Scientist: A loop leucine, touched through both backbone and side chain, marks this site on the NlpC/P60 domain of RipB, a peptidoglycan endopeptidase from Mycobacterium tuberculosis.

The target is: RQAVEYVIRRAGSQMGVPYSWGGGSLQGPSKGVDSGANTVGFDCSGLVRYAFAGVGVLIPRFSGDQYNAGRHVPPAEAKRGDLIFYGPGGGQHVTLYLGNGQMLEASGSAGKVTVSPVRKAGMTPFVTRIIEY

The starting nanobody is: EVQLLESGGGEVQPGGSLRLSCAASGFISGIDGMSWYRQAPGKQREWVSTILSDGETVYAESVKGRFTISRDNAKNTLYLQMSSLRAEDTAVYYCATLRRRSGPRRGVLTPIYWGQGTLVTVKP

Predicted structure:
């Protein structure tokens, strides 16, 4: 339980950091690639990987692989720390569920790490639970 | 099969430094990273730090800024440089090798082989 709250705090410490395609290292924001090559920041899956690394849990770099890196849970049973995915196989986007219909994400549309209401459109059939508690 | 042997533990005063080593031998192919863990008496084993095969590092908050993980690929040896040691750092320190899982929970790095441990005692 405490590990999940630390994951959330680690991700939350990055609020306002720019979105960067391909950005994010285990230690923090980094330059991305292509459109993100000149921006130090996170993409969606890089933020989540950074957050879990803080408790020694090393998940894959790409969101589609992250979708399969834990237990699939129905969205109605989602709880703090679960990963919410968008697009086929989870390949478009990933966020960190905060509870109460809120999620933390590196949002390309917002251009930064931010908290958003959970979006239903394009959501995968399951959320993914990385850490069981 | 990989064999891991930790060394460098001992007694130290608060604020002191130690360098732990973990010599790896045997078949080391398929290893995606290495980690240090520690276990204090009566407590669960806890993660300390990880270094990936690409050189990326990450630390537990309790040791960040005080401990440095590194490896010498030529010697197949993992190191943990510990400084500003505190009484709460007293524990048996273990090194472990990591491999990416196949099958369910694919791609998560998991400890596969463990060493026997080396004791670090920081005097009160």
């Amino acid at each position: 339980r405490q590990a999940v709250e630390y994951v959330i705090r680690r991700a939350g410490s990055q609020m306002g950091v720019p979105y960067s395609w391909g950005g994010g290292s285990l230690q923090g924001p980094s330059k991305g690639v292509d459109s993100g090559a000149n921006t130090v920041g996170f993409d969606c899956s890089g933020l989540v990987r950074y957050a879990f690394a803080g408790v020694g849990v090393l998940i894959p770099r790409f969101s589609g692989d992250q979708y399969n890196a834990g237990r699939h849970v129905p969205p109605a049973e989602a709880k703090r720390g679960d990963l919410i995915f968008y697009g086929p196989g989870g390949g478009q986007h990933v966020t960190l569920y905060l509870g109460n219909g809120q999620m933390l994400e590196a949002s390309g549309s917002a251009g930064k790490v931010t908290v958003s209401p959970v979006r239903k459109a394009g959501m995968t059939p399951f959320v993914t639970r990385i850490i069981e508690y | 099969e990989v064999q891991l042997l930790e060394s460098g533990g001992g007694e130290v005063q608060p604020g002191g430094s130690l360098r732990l080593s973990c010599a790896a031998s045997g078949f080391i192919s398929g290893i995606d990273g290495m980690s240090w863990y520690r276990q204090a008496p009566g407590k669960q084993r806890e993660w300390v730090s990880t270094i990936l095969s690409d050189g990326e590092t990450v630390y537990a908050e309790s040791v960040k800024g005080r401990f440095t993980i590194s490896r010498d690929n030529a010697k197949n040896t993992l190191y943990l440089q510990m400084s500003s040691l505190r009484a709460e750092d007293t524990a048996v320190y273990y090194c472990a090798t990591l491999r990416r899982r196949s099958g369910p929970r694919r791609g998560v790095l998991t400890p596969i082989y463990w060493g026997q441990g080396t004791l670090v005692t920081v005097k009160p």

How do they meet, numbering each chain sequentially?

Colleague: That leucine is target L58, beside L109 in the binder's CDR3 loop. CDR3 also reaches target N68 to G70, while CDR2 covers target L26, Q27 and R49. Every structure and outcome here is computed, not measured.

Scientist: Is E56W/T57Y, in CDR2, deleterious to binding?

Colleague: Yes, severely, by prediction. Binder E56 originally forms a salt bridge with target R49, and T57 hydrogen-bonds to target Q27. With the aromatics, no reliable binding arrangement emerges.

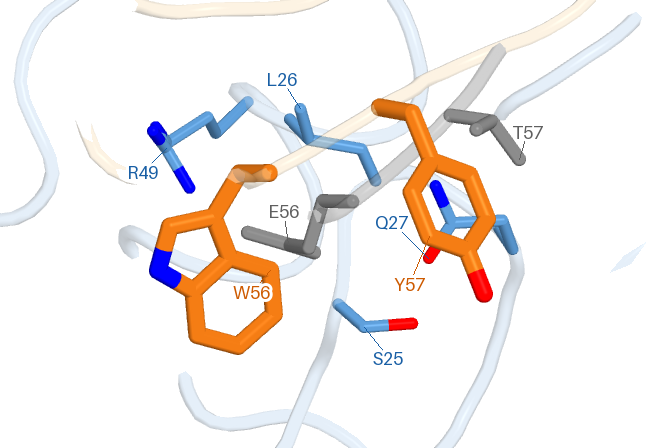
E56W/T57Y near target S25, L26, Q27 and R49, with old side chains gray, new ones orange and the target blue. These views use one predicted model apiece and draw its polar contacts as dashes; the discussion ignores those that don't recur across predictions.

Scientist: If CDR3 carried V108Y/L109F, would binding get stronger?

Colleague: No, it is predicted to weaken greatly. The original residues rest against target A69 and L58, respectively. The variant cannot be placed convincingly, perhaps because the rings need more room.

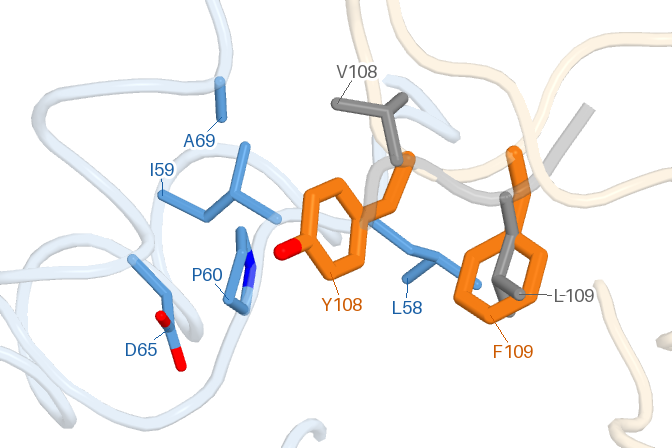
V108Y/L109F near target L58, P60 and A69.

Scientist: R100K/I112D binds about as well as the running best: true or false?

Colleague: False; it is predicted to bind better and becomes the running best. Neither CDR3 position touches the target consistently, before or after, so contacts don't explain the gain.

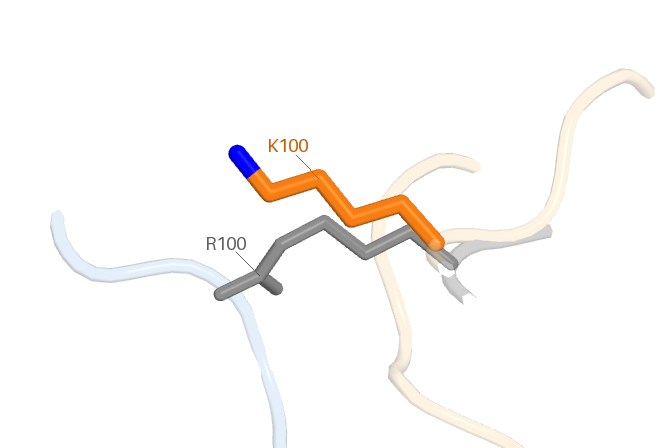
R100K, with no target residue close enough to draw.

Scientist: What happens with L52I?

Colleague: Predicted binding goes up, and the mutation stays. Both isomers lie against target L26 from CDR2, so the contacts reveal no clear cause.

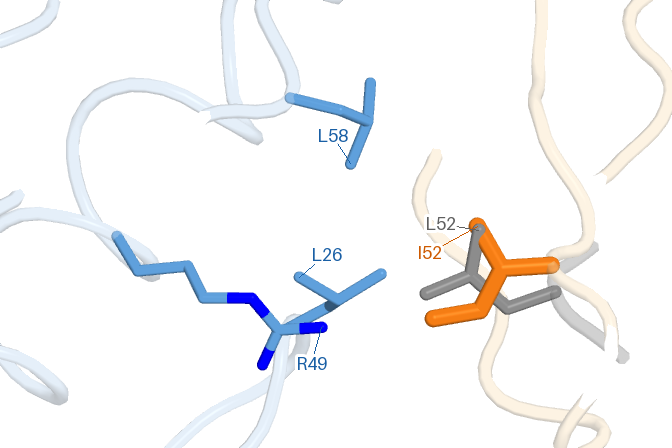
L52I near target L26, R49 and L58.

Scientist: True or false: V58F/G107Y makes a weaker binder.

Colleague: True, far weaker in the prediction. Binder V58 nestles against target L26 and A53, while G107 grazes target L58 and P60. The variant has no dependable placement, possibly through crowding.

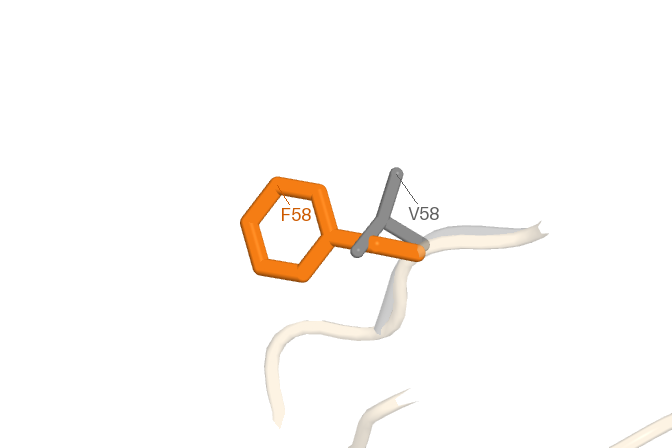
V58F, with the old binder laid onto the new pose and no target residue close enough to draw.

Scientist: Does E56L/R105Y damage binding?

Colleague: It does; predicted binding suffers. Binder L56 still touches target L26 but loses the hydrogen bond to its backbone and the salt bridge to target R49. In CDR3, Y105 hydrogen-bonds to target E132 instead of I130. These and other new contacts apparently don't compensate.

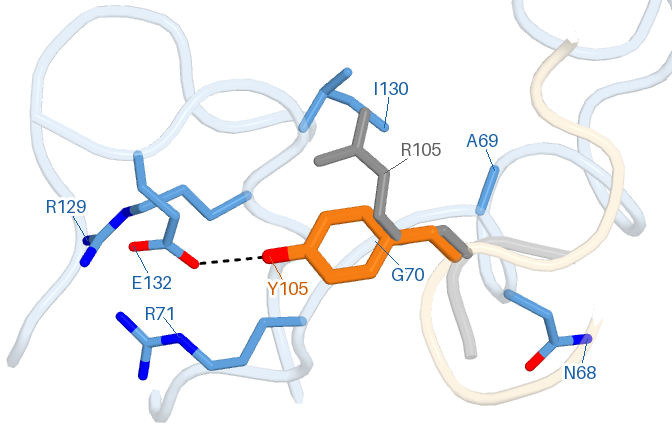
R105Y near target A69, G70, I130 and E132.

Scientist: Is R105V/L109I deleterious?

Colleague: No, it is predicted to be advantageous, and both mutations carry forward. Binder V105 gives up arginine's hydrogen bond to target I130 but covers G70 as well as A69. Binder I109 preserves the packing and backbone bond with target L58. Compact branched groups may suit these loops, though neither mutation can be credited alone.

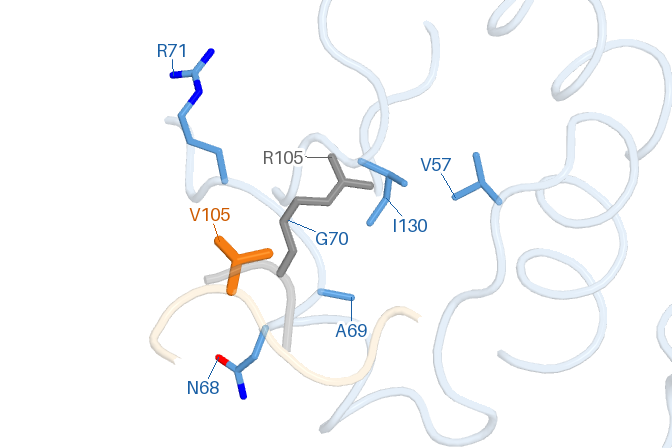
R105V near target A69, G70 and I130.

Scientist: Would E56I/V58A strengthen binding?

Colleague: No, modelled binding weakens sharply, with no trustworthy pose. Isoleucine cannot replace glutamate's polar bonds to target L26 and R49, and alanine offers less surface to target L26 and A53. Either loss could matter.

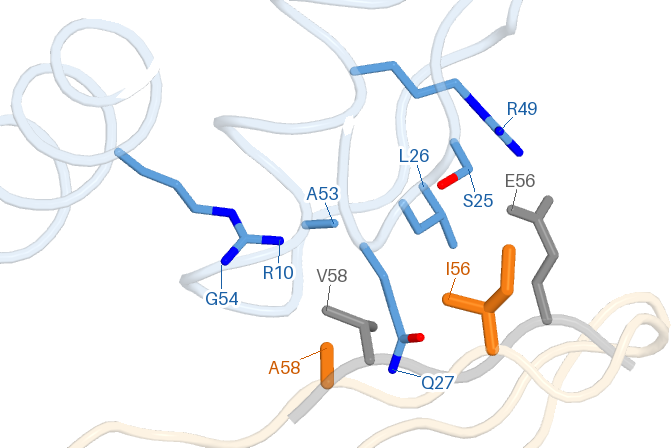
E56I/V58A near target L26, R49 and A53.

Scientist: P104F and the running best bind about equally: true or false?

Colleague: False; the variant is predicted to bind far worse. The CDR3 proline only brushes target N68, phenylalanine finds no lasting contact, and binder V105 loses target G70. Proline's rigidity may help shape the loop.

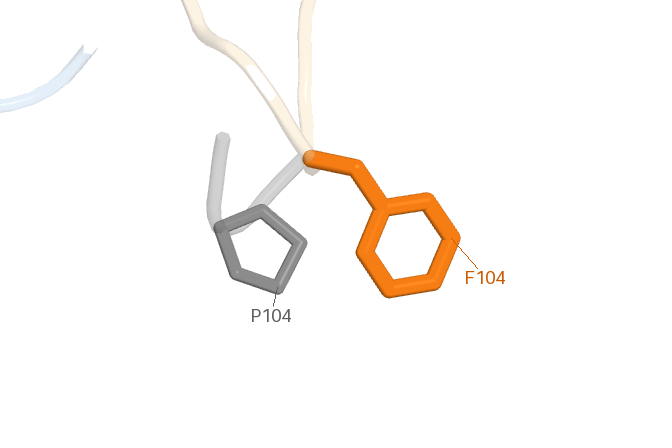
P104F, with no target residue close enough to draw.

Scientist: What happens in the T57S round?

Colleague: Predicted binding stays put, and the running best keeps threonine. Serine retains the backbone hydrogen bond to target Q27 but not the side-chain one. The salt bridge from binder E56 to target R49 also disappears, suggesting it isn't indispensable.

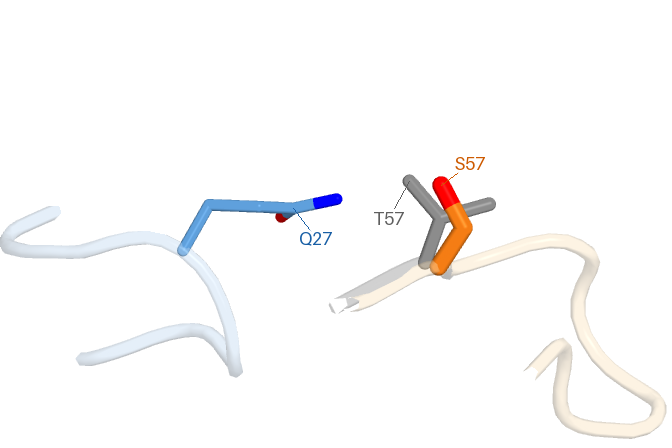
T57S beside target Q27.

Scientist: True or false: G107L weakens binding.

Colleague: True, and the predicted drop is large. Where glycine skims target L58 and P60, leucine contacts target N68 and bonds to its backbone. Binder R106 loses its own backbone bond there, and V105 loses target G70, so a side chain may force CDR3 to rearrange.

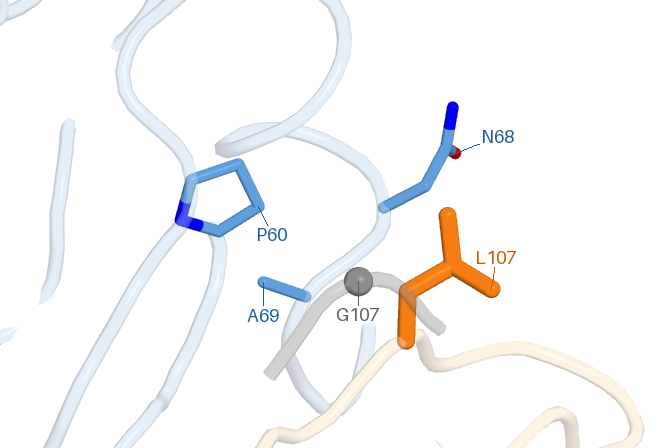
G107L near target P60, N68 and A69.

Scientist: Does the reversal I52L damage binding?

Colleague: It doesn't; computed binding is stable, and I52 stays. Both residues contact target L26. Isoleucine's earlier advantage doesn't recur in this background, and the contacts don't say why.

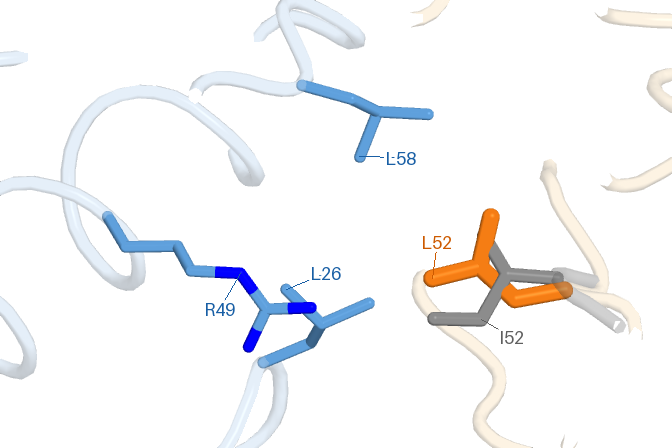
I52L near target L26, R49 and L58.

Scientist: Is T57Q/V105Y deleterious?

Colleague: Yes, according to the prediction. Binder Q57 keeps only its backbone bond to target Q27, while Y105 still covers target A69 and G70 and adds a hydrogen bond to E132. Serine loses the same Q27 bond harmlessly, so added bulk at either position is a likelier cause.

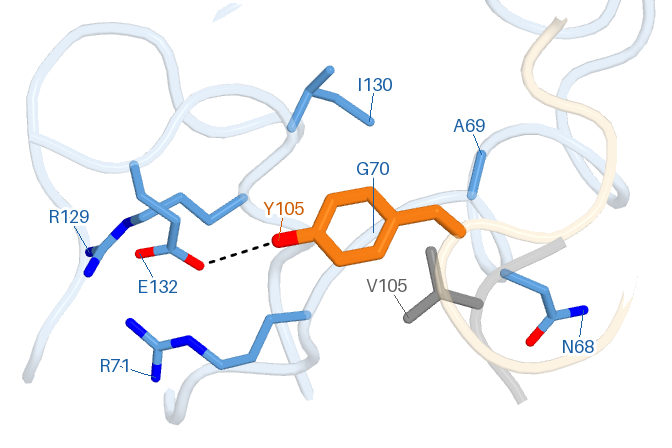
V105Y near target A69, G70 and E132.

Scientist: If the binder carried E56I/V108Y, would it bind more strongly?

Colleague: No, it is expected to bind much more weakly, and no credible complex emerges. Isoleucine removes the polar group facing target L26 and R49, and tyrosine may be too large for valine's place against target A69.

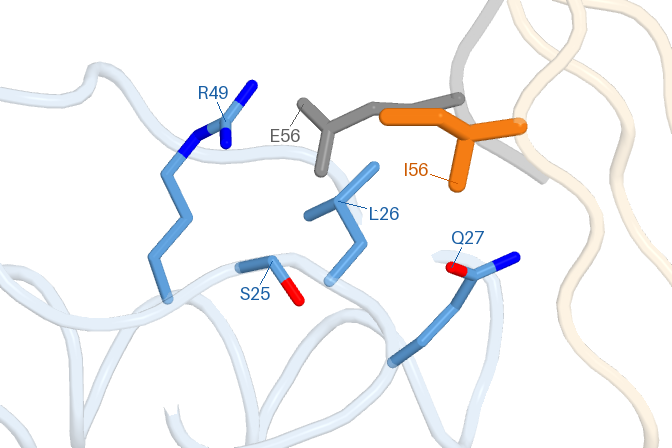
E56I near target L26, Q27 and R49.

Scientist: T57S/G107I roughly matches the running best: true or false?

Colleague: False; modelled binding is far worse. Binder S57 keeps both bonds to target Q27, and I107 engages target P60 and N68, but binder V58 loses target L26 and V105 loses target G70. Since T57S alone is neutral, replacing glycine is the likely problem.

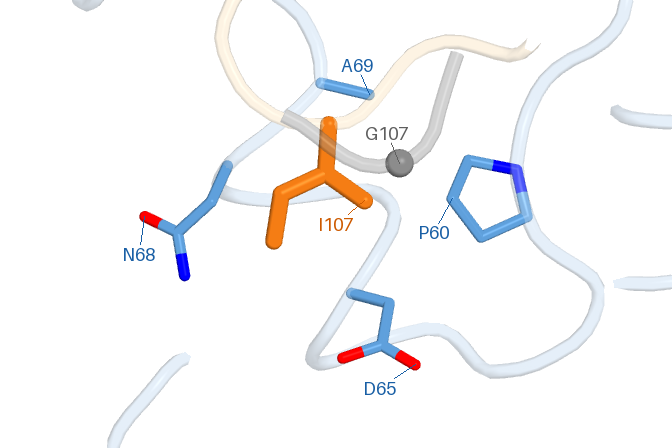
G107I near target P60, D65 and N68.

Scientist: What happens with I109R?

Colleague: Predicted binding falls steeply. Isoleucine's packing and backbone bond with target L58 dwindle to a glancing touch, and framework W47 and E61 lose contacts with target G54 and Y6. A long, charged side chain probably suits this hydrophobic spot poorly.

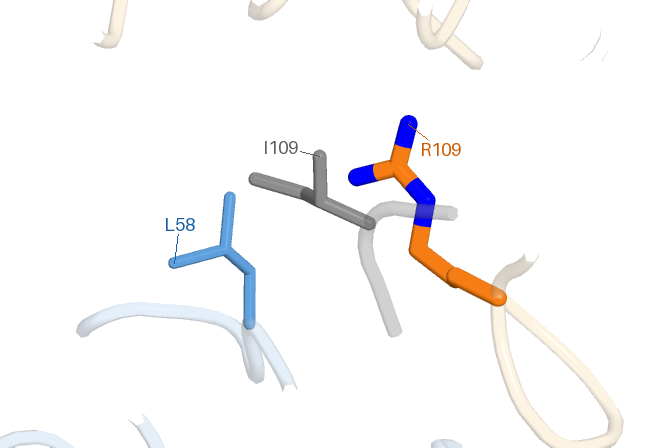
I109R near target L58, with the old binder laid onto the new pose.

Scientist: True or false: T57L/V105L makes a weaker binder.

Colleague: True, it is predicted to be weaker. Binder L57 touches target Q27 without either hydrogen bond. Binder L105 only skims target A69 and G70, and R106 loses its hold on target N68. Lost polar bonds and looser packing may both contribute.

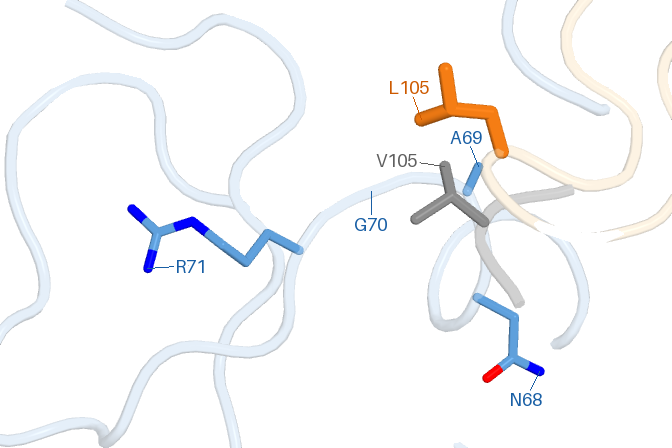
V105L near target N68, A69 and G70.

Scientist: Does V105S/I109R damage binding?

Colleague: It does; predicted binding suffers badly. Binder S105 hardly reaches target A69 and G70, which valine covers. Binder R109 keeps the target L58 contacts this time but sits near target R49, where the positive charges may repel.

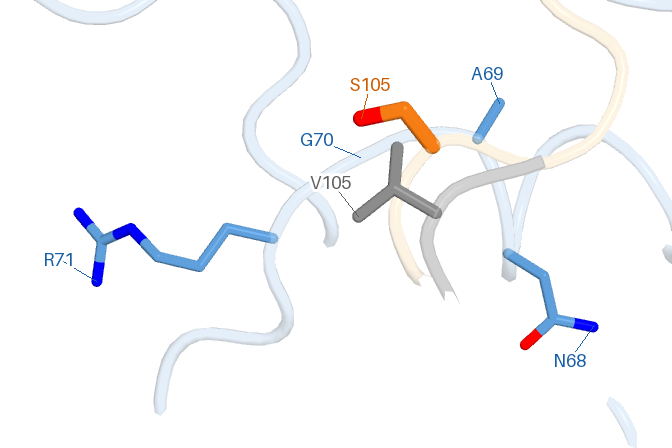
V105S near target N68, A69 and G70.

Scientist: Which design is best overall?

Colleague: The one carrying L52I/R100K/R105V/L109I/I112D. It is predicted to bind far better than the start, with a confidently modelled interface.

Its sequence is: EVQLLESGGGEVQPGGSLRLSCAASGFISGIDGMSWYRQAPGKQREWVSTIISDGETVYAESVKGRFTISRDNAKNTLYLQMSSLRAEDTAVYYCATLRKRSGPVRGVITPDYWGQGTLVTVKP

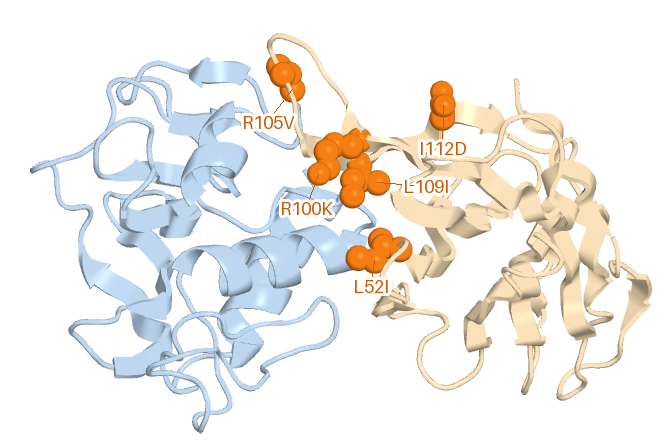
The final complex, with the target pale blue, the binder pale orange and side chains that differ from the start as orange spheres.

Scientist: What does this target want from a binder?

Colleague: The predictions favor modest hydrophobic side chains supported by backbone hydrogen bonds. In CDR3, that means I109 against target L58, V105 and V108 over target A69, and R106 bonded to the backbone of target N68. Binder P104 and G107 are worth keeping despite their faint contacts, probably for loop shape.

In CDR2, they favor isoleucine or leucine at 52 and valine at 58 around target L26, glutamate at 56 facing target L26 and R49, and threonine or serine at 57 beside target Q27. Framework W47 covers target G54 to G56, though no round varies it.

They disfavor arginine at binder position 109 and bulky replacements for G107. Every variant that adds an aromatic ring or replaces E56 also fares worse, although most involve paired mutations, which leaves the individual blame uncertain.